User: How does this 67-residue minibinder sit on its target, a bacterial MaoC-like domain-containing protein?

Target: MGRYFEEFNTGDVIESPSRVVTAEDIDTFVRLTGDNNRLHTDDAFAQSQGFPRRIAHGALVLSVATGLAWQTGILEDTTRAFRGITDWKFTLPVHPGDAIRIRGTITELKAYPRMKSGAVSIGLTVLNDAGQIVCTGSLNMLMAMRPAV

Starting design: GEEAEREAAEHMAEYRRLMKEIREISDEIDDAKEFDGGPTAEQLAKNDRLQKEMNALLDRRKAAQAR

In silico complex, binder last:
Amino acid sequence: MGRYFEEFNTGDVIESPSRVVTAEDIDTFVRLTGDNNRLHTDDAFAQSQGFPRRIAHGALVLSVATGLAWQTGILEDTTRAFRGITDWKFTLPVHPGDAIRIRGTITELKAYPRMKSGAVSIGLTVLNDAGQIVCTGSLNMLMAMRPAV
Amino acid sequence: GEEAEREAAEHMAEYRRLMKEIREISDEIDDAKEFDGGPTAEQLAKNDRLQKEMNALLDRRKAAQAR
């Protein structure tokens, strides 16, 4: 069971396991979304543009990061809504074979007692194996309050 | 209590400062790539230092939460 709204505290740190972003992930994301930009599909083209290899879509990295947030366990069965993403910025490319993980900090909490819910903002850093930040942003969640006993 | 609330506030103040600086150096590096023939060694070093500071901040906060 994930956390109810009352179990979040501003400044709490959460961490995920690591996940490798594979060439297959990138190819699947191309098929899923239609975003076949050559930066994502063609190593030689990416090299002509100054990258060592093709790069993962920024949106794929974000999507993987939301899955990693789920894998922390704090959102299981207590999430009412995923309200949005704010201040999303890419800071380093992710290549096939790179592993990423998240470190989150609870940045804002706002109760909505009439809805038996509360808004939780999770500031994210997405890190590679070298500990370098590849992406930053906030996940804005609506979390359930504890049910009456 | 009051000590836990102070520690959380101090963490959040430093977190917000570091996040702002990380985003600013990232923008400077992007601009340097576009307009200045690439980032300077000083810009890259500052980015590295800020990322290490952020990771250290989060490590300290996580350790404090475990107590």

Advisor: Two binder helices lie across the target's strands. On helix 1, Met12, Tyr15 and Met19 cover a threonine-rich surface, while Asp27 and Asp30 pair with target Lys89. Helix 2 runs from target Ile133 past Arg103 to Val13. All structures and binding outcomes here are computed, not measured.

User: What does Asp27Val/Leu58Ala/Asp59Phe do to the binder?

Advisor: Asp27 and Asp59 form salt bridges with target Lys89 and Arg103 respectively, and Leu58 rests against that arginine. Predicted affinity decreases sharply, and no reliable pose emerges. Losing two charge pairs and some packing together may be responsible.

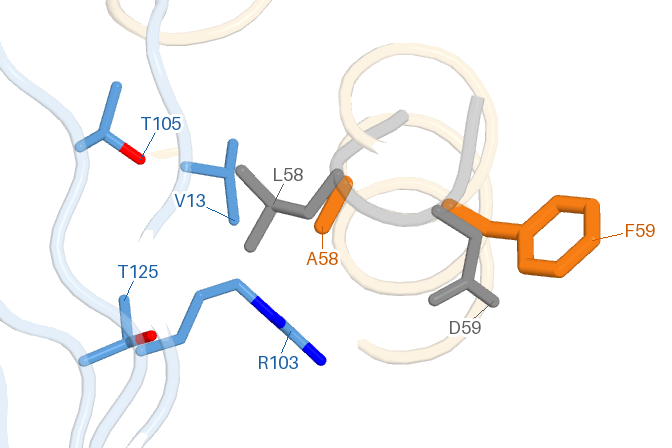
Leu58Ala/Asp59Phe, with old side chains gray, new ones orange, and target Val13, Arg103, Thr105 and Thr125 blue. The close-ups each come from a single predicted structure, whose polar contacts are dashed; the description keeps to bonds found in a majority of the models.

User: And Ile22Leu/Asp27Thr/Asp59Glu?

Advisor: Ile22 touches target Ile133, and the aspartates make those same salt bridges. This design is expected to be a weaker binder. Leu22 and Glu59 preserve their contacts, but Thr27 only grazes target Lys89, and binder Gln65 loses its hydrogen bond to target Asp12. The missing charge at 27 may contribute.

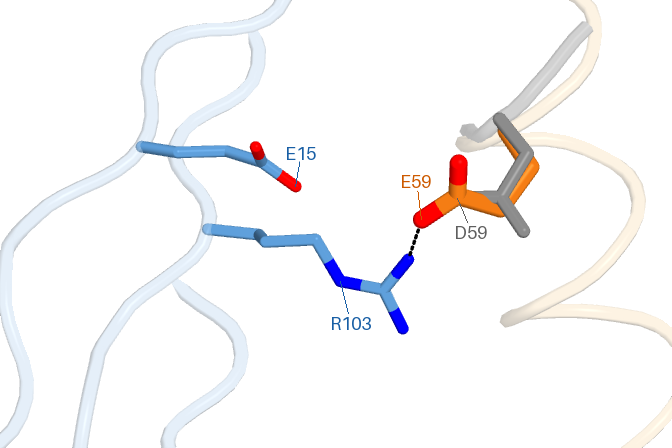
Asp59Glu beside target Glu15 and Arg103.

User: What about Asp59Glu alone?

Advisor: Asp59 pairs with target Arg103 while lying near the like-charged Glu15. Predicted affinity decreases greatly, with no dependable pose. The longer acid may fit poorly between those charges, though the contacts do not explain why it does less harm in the previous combination.

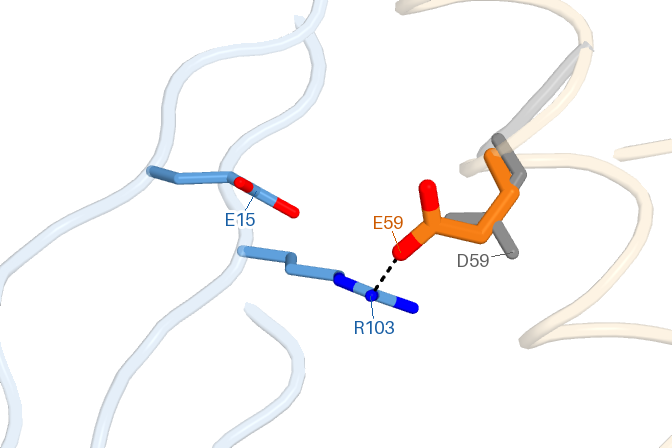
Asp59Glu with target Glu15 and Arg103.

User: How does Tyr15Asp/Gln51Asn/Lys62Ile fare?

Advisor: Tyr15 covers target Thr105 and Thr107, Gln51 hydrogen-bonds to the backbone of target Ile133, and Lys62 pairs with target Glu15. The result is expected to be a much weaker binder, and its placement is uncertain. Replacing an aromatic ring with a small acid could spoil the packing, but that substitution is not isolated.

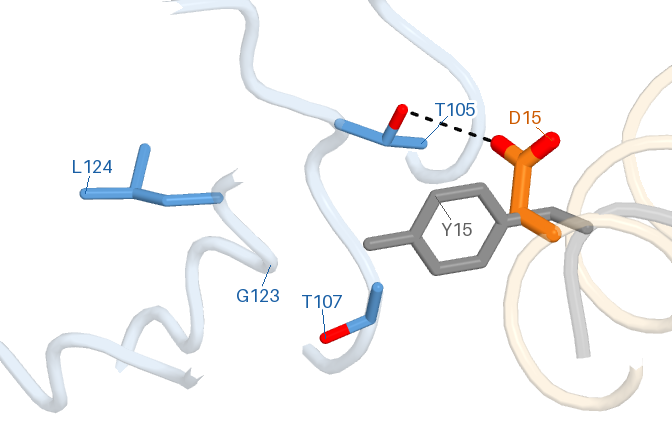
Tyr15Asp near target Thr105, Thr107, Gly123 and Leu124.

User: What happens with His11Arg/Asn55Asp/Gln65Phe?

Advisor: His11 lies against target Gly11. Asn55 hydrogen-bonds to target Arg103 and Gly131, and Gln65 to target Asp12 and Val13. Predicted affinity decreases steeply, leaving no trustworthy pose. Lost hydrogen bonds are a plausible cause, since neither aspartate nor phenylalanine can replace an amide side chain as a donor.

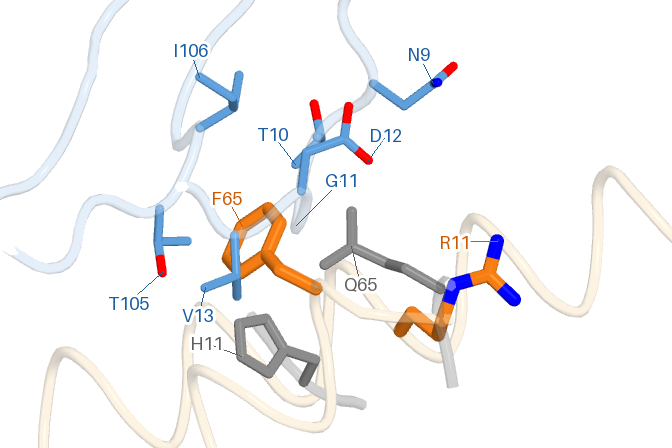
Gln65Phe/His11Arg laid onto the working design's pose, near target Gly11, Asp12 and Val13.

User: And Arg16Leu?

Advisor: Arg16, on helix 1, hydrogen-bonds to the backbone of target Thr107. With leucine, predicted affinity decreases. Leu16 finds no lasting contact, and although binder Tyr15 gains a bond to the backbone of target Leu124, Gln65 loses its bond to target Asp12. Arginine's reach and donor groups probably matter here.

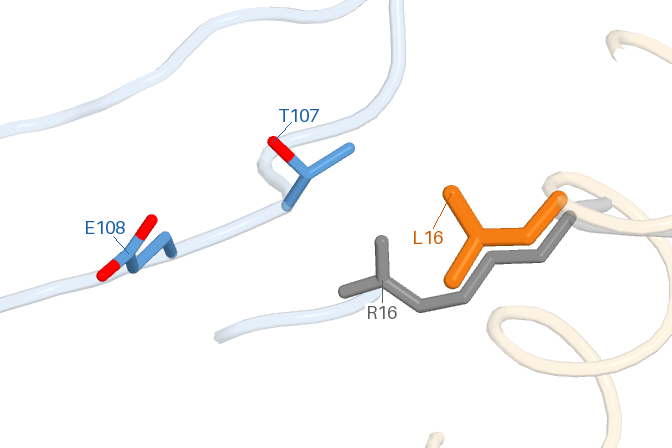
Arg16Leu beside target Thr107 and Glu108.

User: What does Gln51Asn do by itself?

Advisor: Gln51, on helix 2, rests on target Ile133 and bonds to its backbone. This is expected to be a stronger binder, and it becomes the working design. Asn51 makes the same contacts, so they do not explain the gain. Perhaps the shorter amide gives up less flexibility on binding.

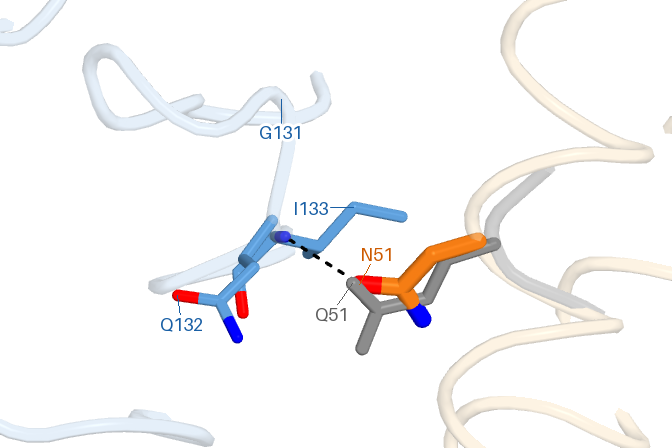
Gln51Asn with target Gly131, Gln132 and Ile133.

User: From there, what about Arg16Ile/Asp27Val/Gln65Glu?

Advisor: Arg16 bonds to target Thr107, Asp27 pairs with target Lys89, and Gln65 bonds to target Asp12 and Val13. Predicted affinity decreases markedly, without a well-defined pose. The hydrophobic replacements cannot make those polar links, and target Asp12 may repel Glu65.

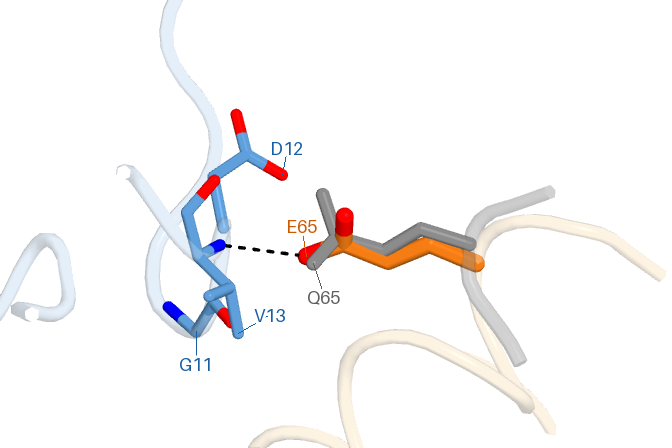
Gln65Glu near target Gly11, Asp12 and Val13.

User: And His11Gln?

Advisor: His11, on helix 1, sits against target Gly11. The design is expected to be a weaker binder. Gln11 makes no persistent contact, and binder Arg23 loses its hydrogen bond to target Thr136. A flat ring may cover the backbone at a glycine better than a flexible amide does.

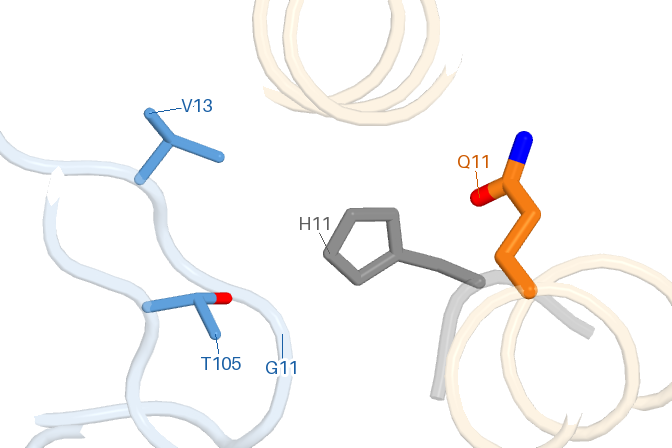
His11Gln with target Gly11, Val13 and Thr105.

User: How about Ala4Glu/Ser26Ala/Asn51Asp?

Advisor: Ala4 has no regular partner, Ser26 touches target Lys89 and Thr91, and Asn51 bonds to the backbone of target Ile133. Predicted affinity is about unchanged, so the working design stays. Glu4 remains free, while Ala26 and Asp51 keep the old contacts. Short length may matter more than charge at 51.

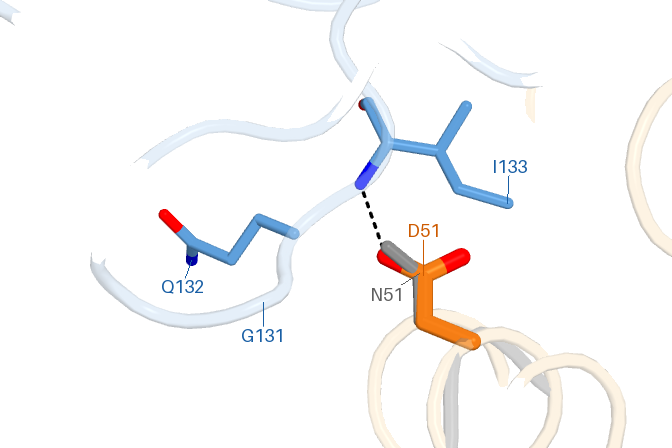
Asn51Asp beside target Gly131, Gln132 and Ile133.

User: What comes of Ser26Lys/Met54Gln/Lys62Gln?

Advisor: Ser26 lies by target Lys89 and Thr91, Met54 leans on target Ile133, and Lys62 pairs with target Glu15. A far weaker binder is expected, with no clear placement. Lys26 may crowd and repel target Lys89, while Gln54 would offer a less hydrophobic surface.

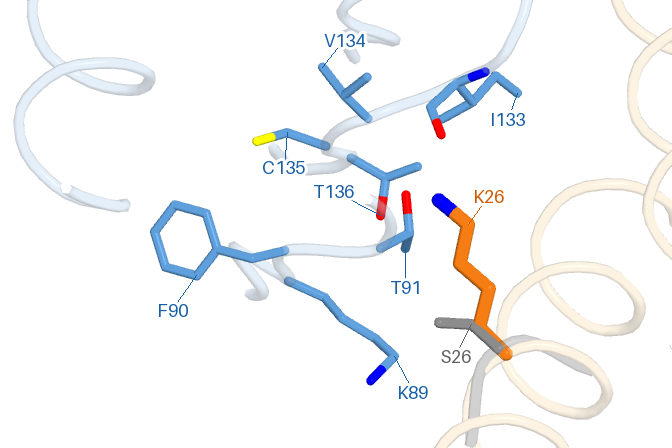
Ser26Lys laid onto the working design's pose, near target Lys89, Phe90, Thr91 and Ile133.

User: And Arg16Thr/Arg61Tyr/Gln65Tyr?

Advisor: The three original residues hydrogen-bond to the target backbone at Thr107, Gly11 and Val13 respectively. Predicted affinity decreases substantially. Thr16 loses steady contact, Tyr61 only brushes target Gly11 and Val13, and Tyr65 simply rests on target Asp12. Losing these backbone bonds probably outweighs gains elsewhere, including a bond from binder His11 to target Gly11.

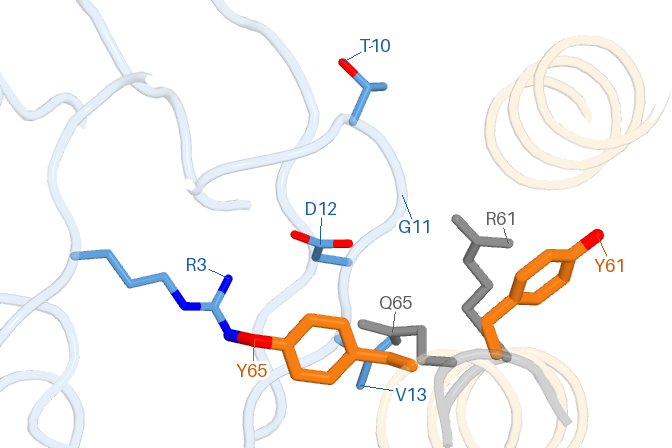
Gln65Tyr/Arg61Tyr near target Thr10, Gly11, Asp12 and Val13.

User: What does Ser26Ala do alone?

Advisor: Ser26, on helix 1, contacts target Lys89 and Thr91. Predicted affinity stays roughly level, and the substitution is not kept. Alanine touches both residues too, suggesting that the hydroxyl adds little.

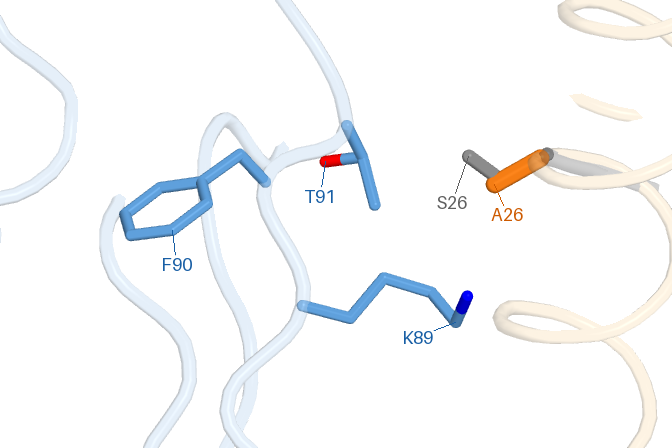
Ser26Ala with target Lys89, Phe90 and Thr91.

User: And Asp59Gln?

Advisor: Asp59, on helix 2, bridges to target Arg103 near target Glu15. This design is expected to be a much weaker binder. Gln59 hardly reaches the arginine, although binder Lys62 gains contact with target Val13. Taken with the glutamate result, this suggests that the site needs both negative charge and a short side chain.

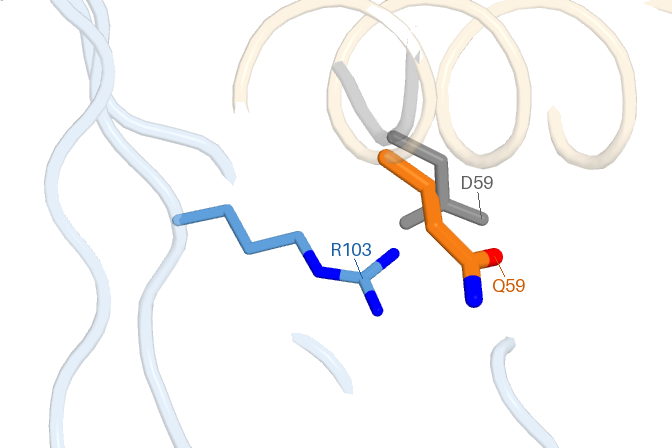
Asp59Gln beside target Arg103.

User: What about Ala8Leu/Lys62Leu/Ala64Glu?

Advisor: Ala8 grazes target Thr10, Lys62 forms a salt bridge with target Glu15, and Ala64 has no stable contact. Predicted affinity increases, making this the working design. Leu62 gives up the bridge and lies against target Val13 and Glu15, Leu8 only skims target Thr10 and Gly11, and Glu64 stays unengaged. Binder Asp59 is no longer close to target Glu15, though Met12 loses contact with target Gly11 and Asn55 its bond to target Arg103. Hydrophobic packing and reduced repulsion may help, but no single substitution can be credited.

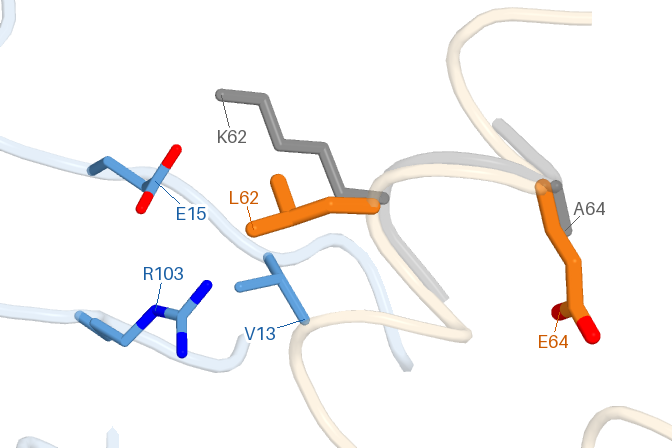
Lys62Leu/Ala64Glu with target Val13, Glu15 and Arg103.

User: How does Ser26Ala behave in this background?

Advisor: Ser26 now touches just target Thr91. There is little change in predicted affinity, so serine stays. Ala26 keeps that contact, and binder Asn55 regains its backbone bond to target Arg103. Either small residue seems to fit.

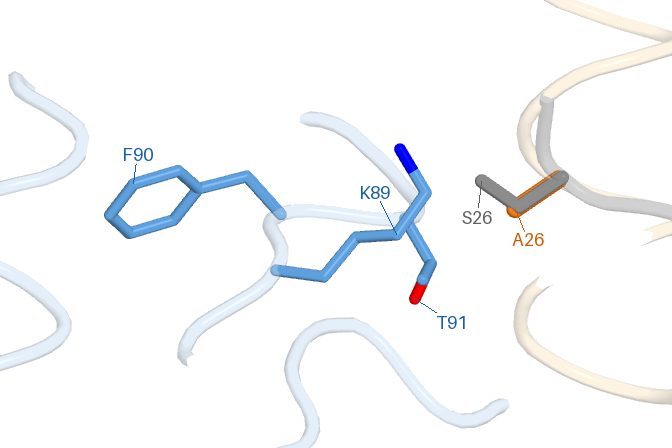
Ser26Ala near target Lys89, Phe90 and Thr91.

User: Which design comes out best overall?

Advisor: The one carrying Ala8Leu/Gln51Asn/Lys62Leu/Ala64Glu. It is expected to be a much stronger binder than the start, and its interface is modelled with confidence.

Final design: GEEAERELAEHMAEYRRLMKEIREISDEIDDAKEFDGGPTAEQLAKNDRLNKEMNALLDRRLAEQAR

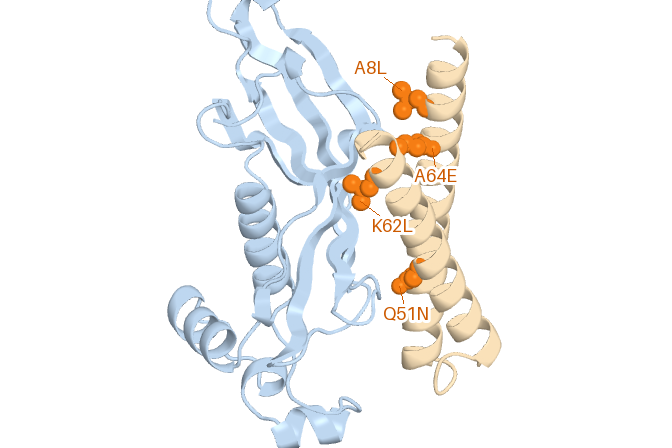
The whole final complex, with the target pale blue, the binder pale orange and side chains that differ from the start as orange spheres.

User: What does this target want from a binder?

Advisor: The predictions favor polar side chains that reach the target's backbone: binder Arg16 to Thr107, Arg23 to Asp87, Asn51 to Ile133, Asn55 to Gly131, Arg61 to Gly11 and Gln65 to Val13. Single substitutions support arginine at 16 and the shorter amide at 51. The others rest on modelled contacts or combined changes.

They also favor acids facing the target's positive charges, with Asp27 and Asp30 at target Lys89 and specifically aspartate at 59 for target Arg103. Binder Met12, Tyr15, Met19, Met54 and Leu58 supply the packing, joined by Leu62 in the best combination. Histidine is preferred to glutamine at 11, and serine or alanine suits 26.

The predictions argue against lengthening the acid at 59 or replacing it with glutamine, and against trading backbone-bonding residues for hydrophobic or aromatic ones. Less certainly, because these occur only in combinations, they disfavor an acid at 15 and like charges beside target Lys89 or Asp12.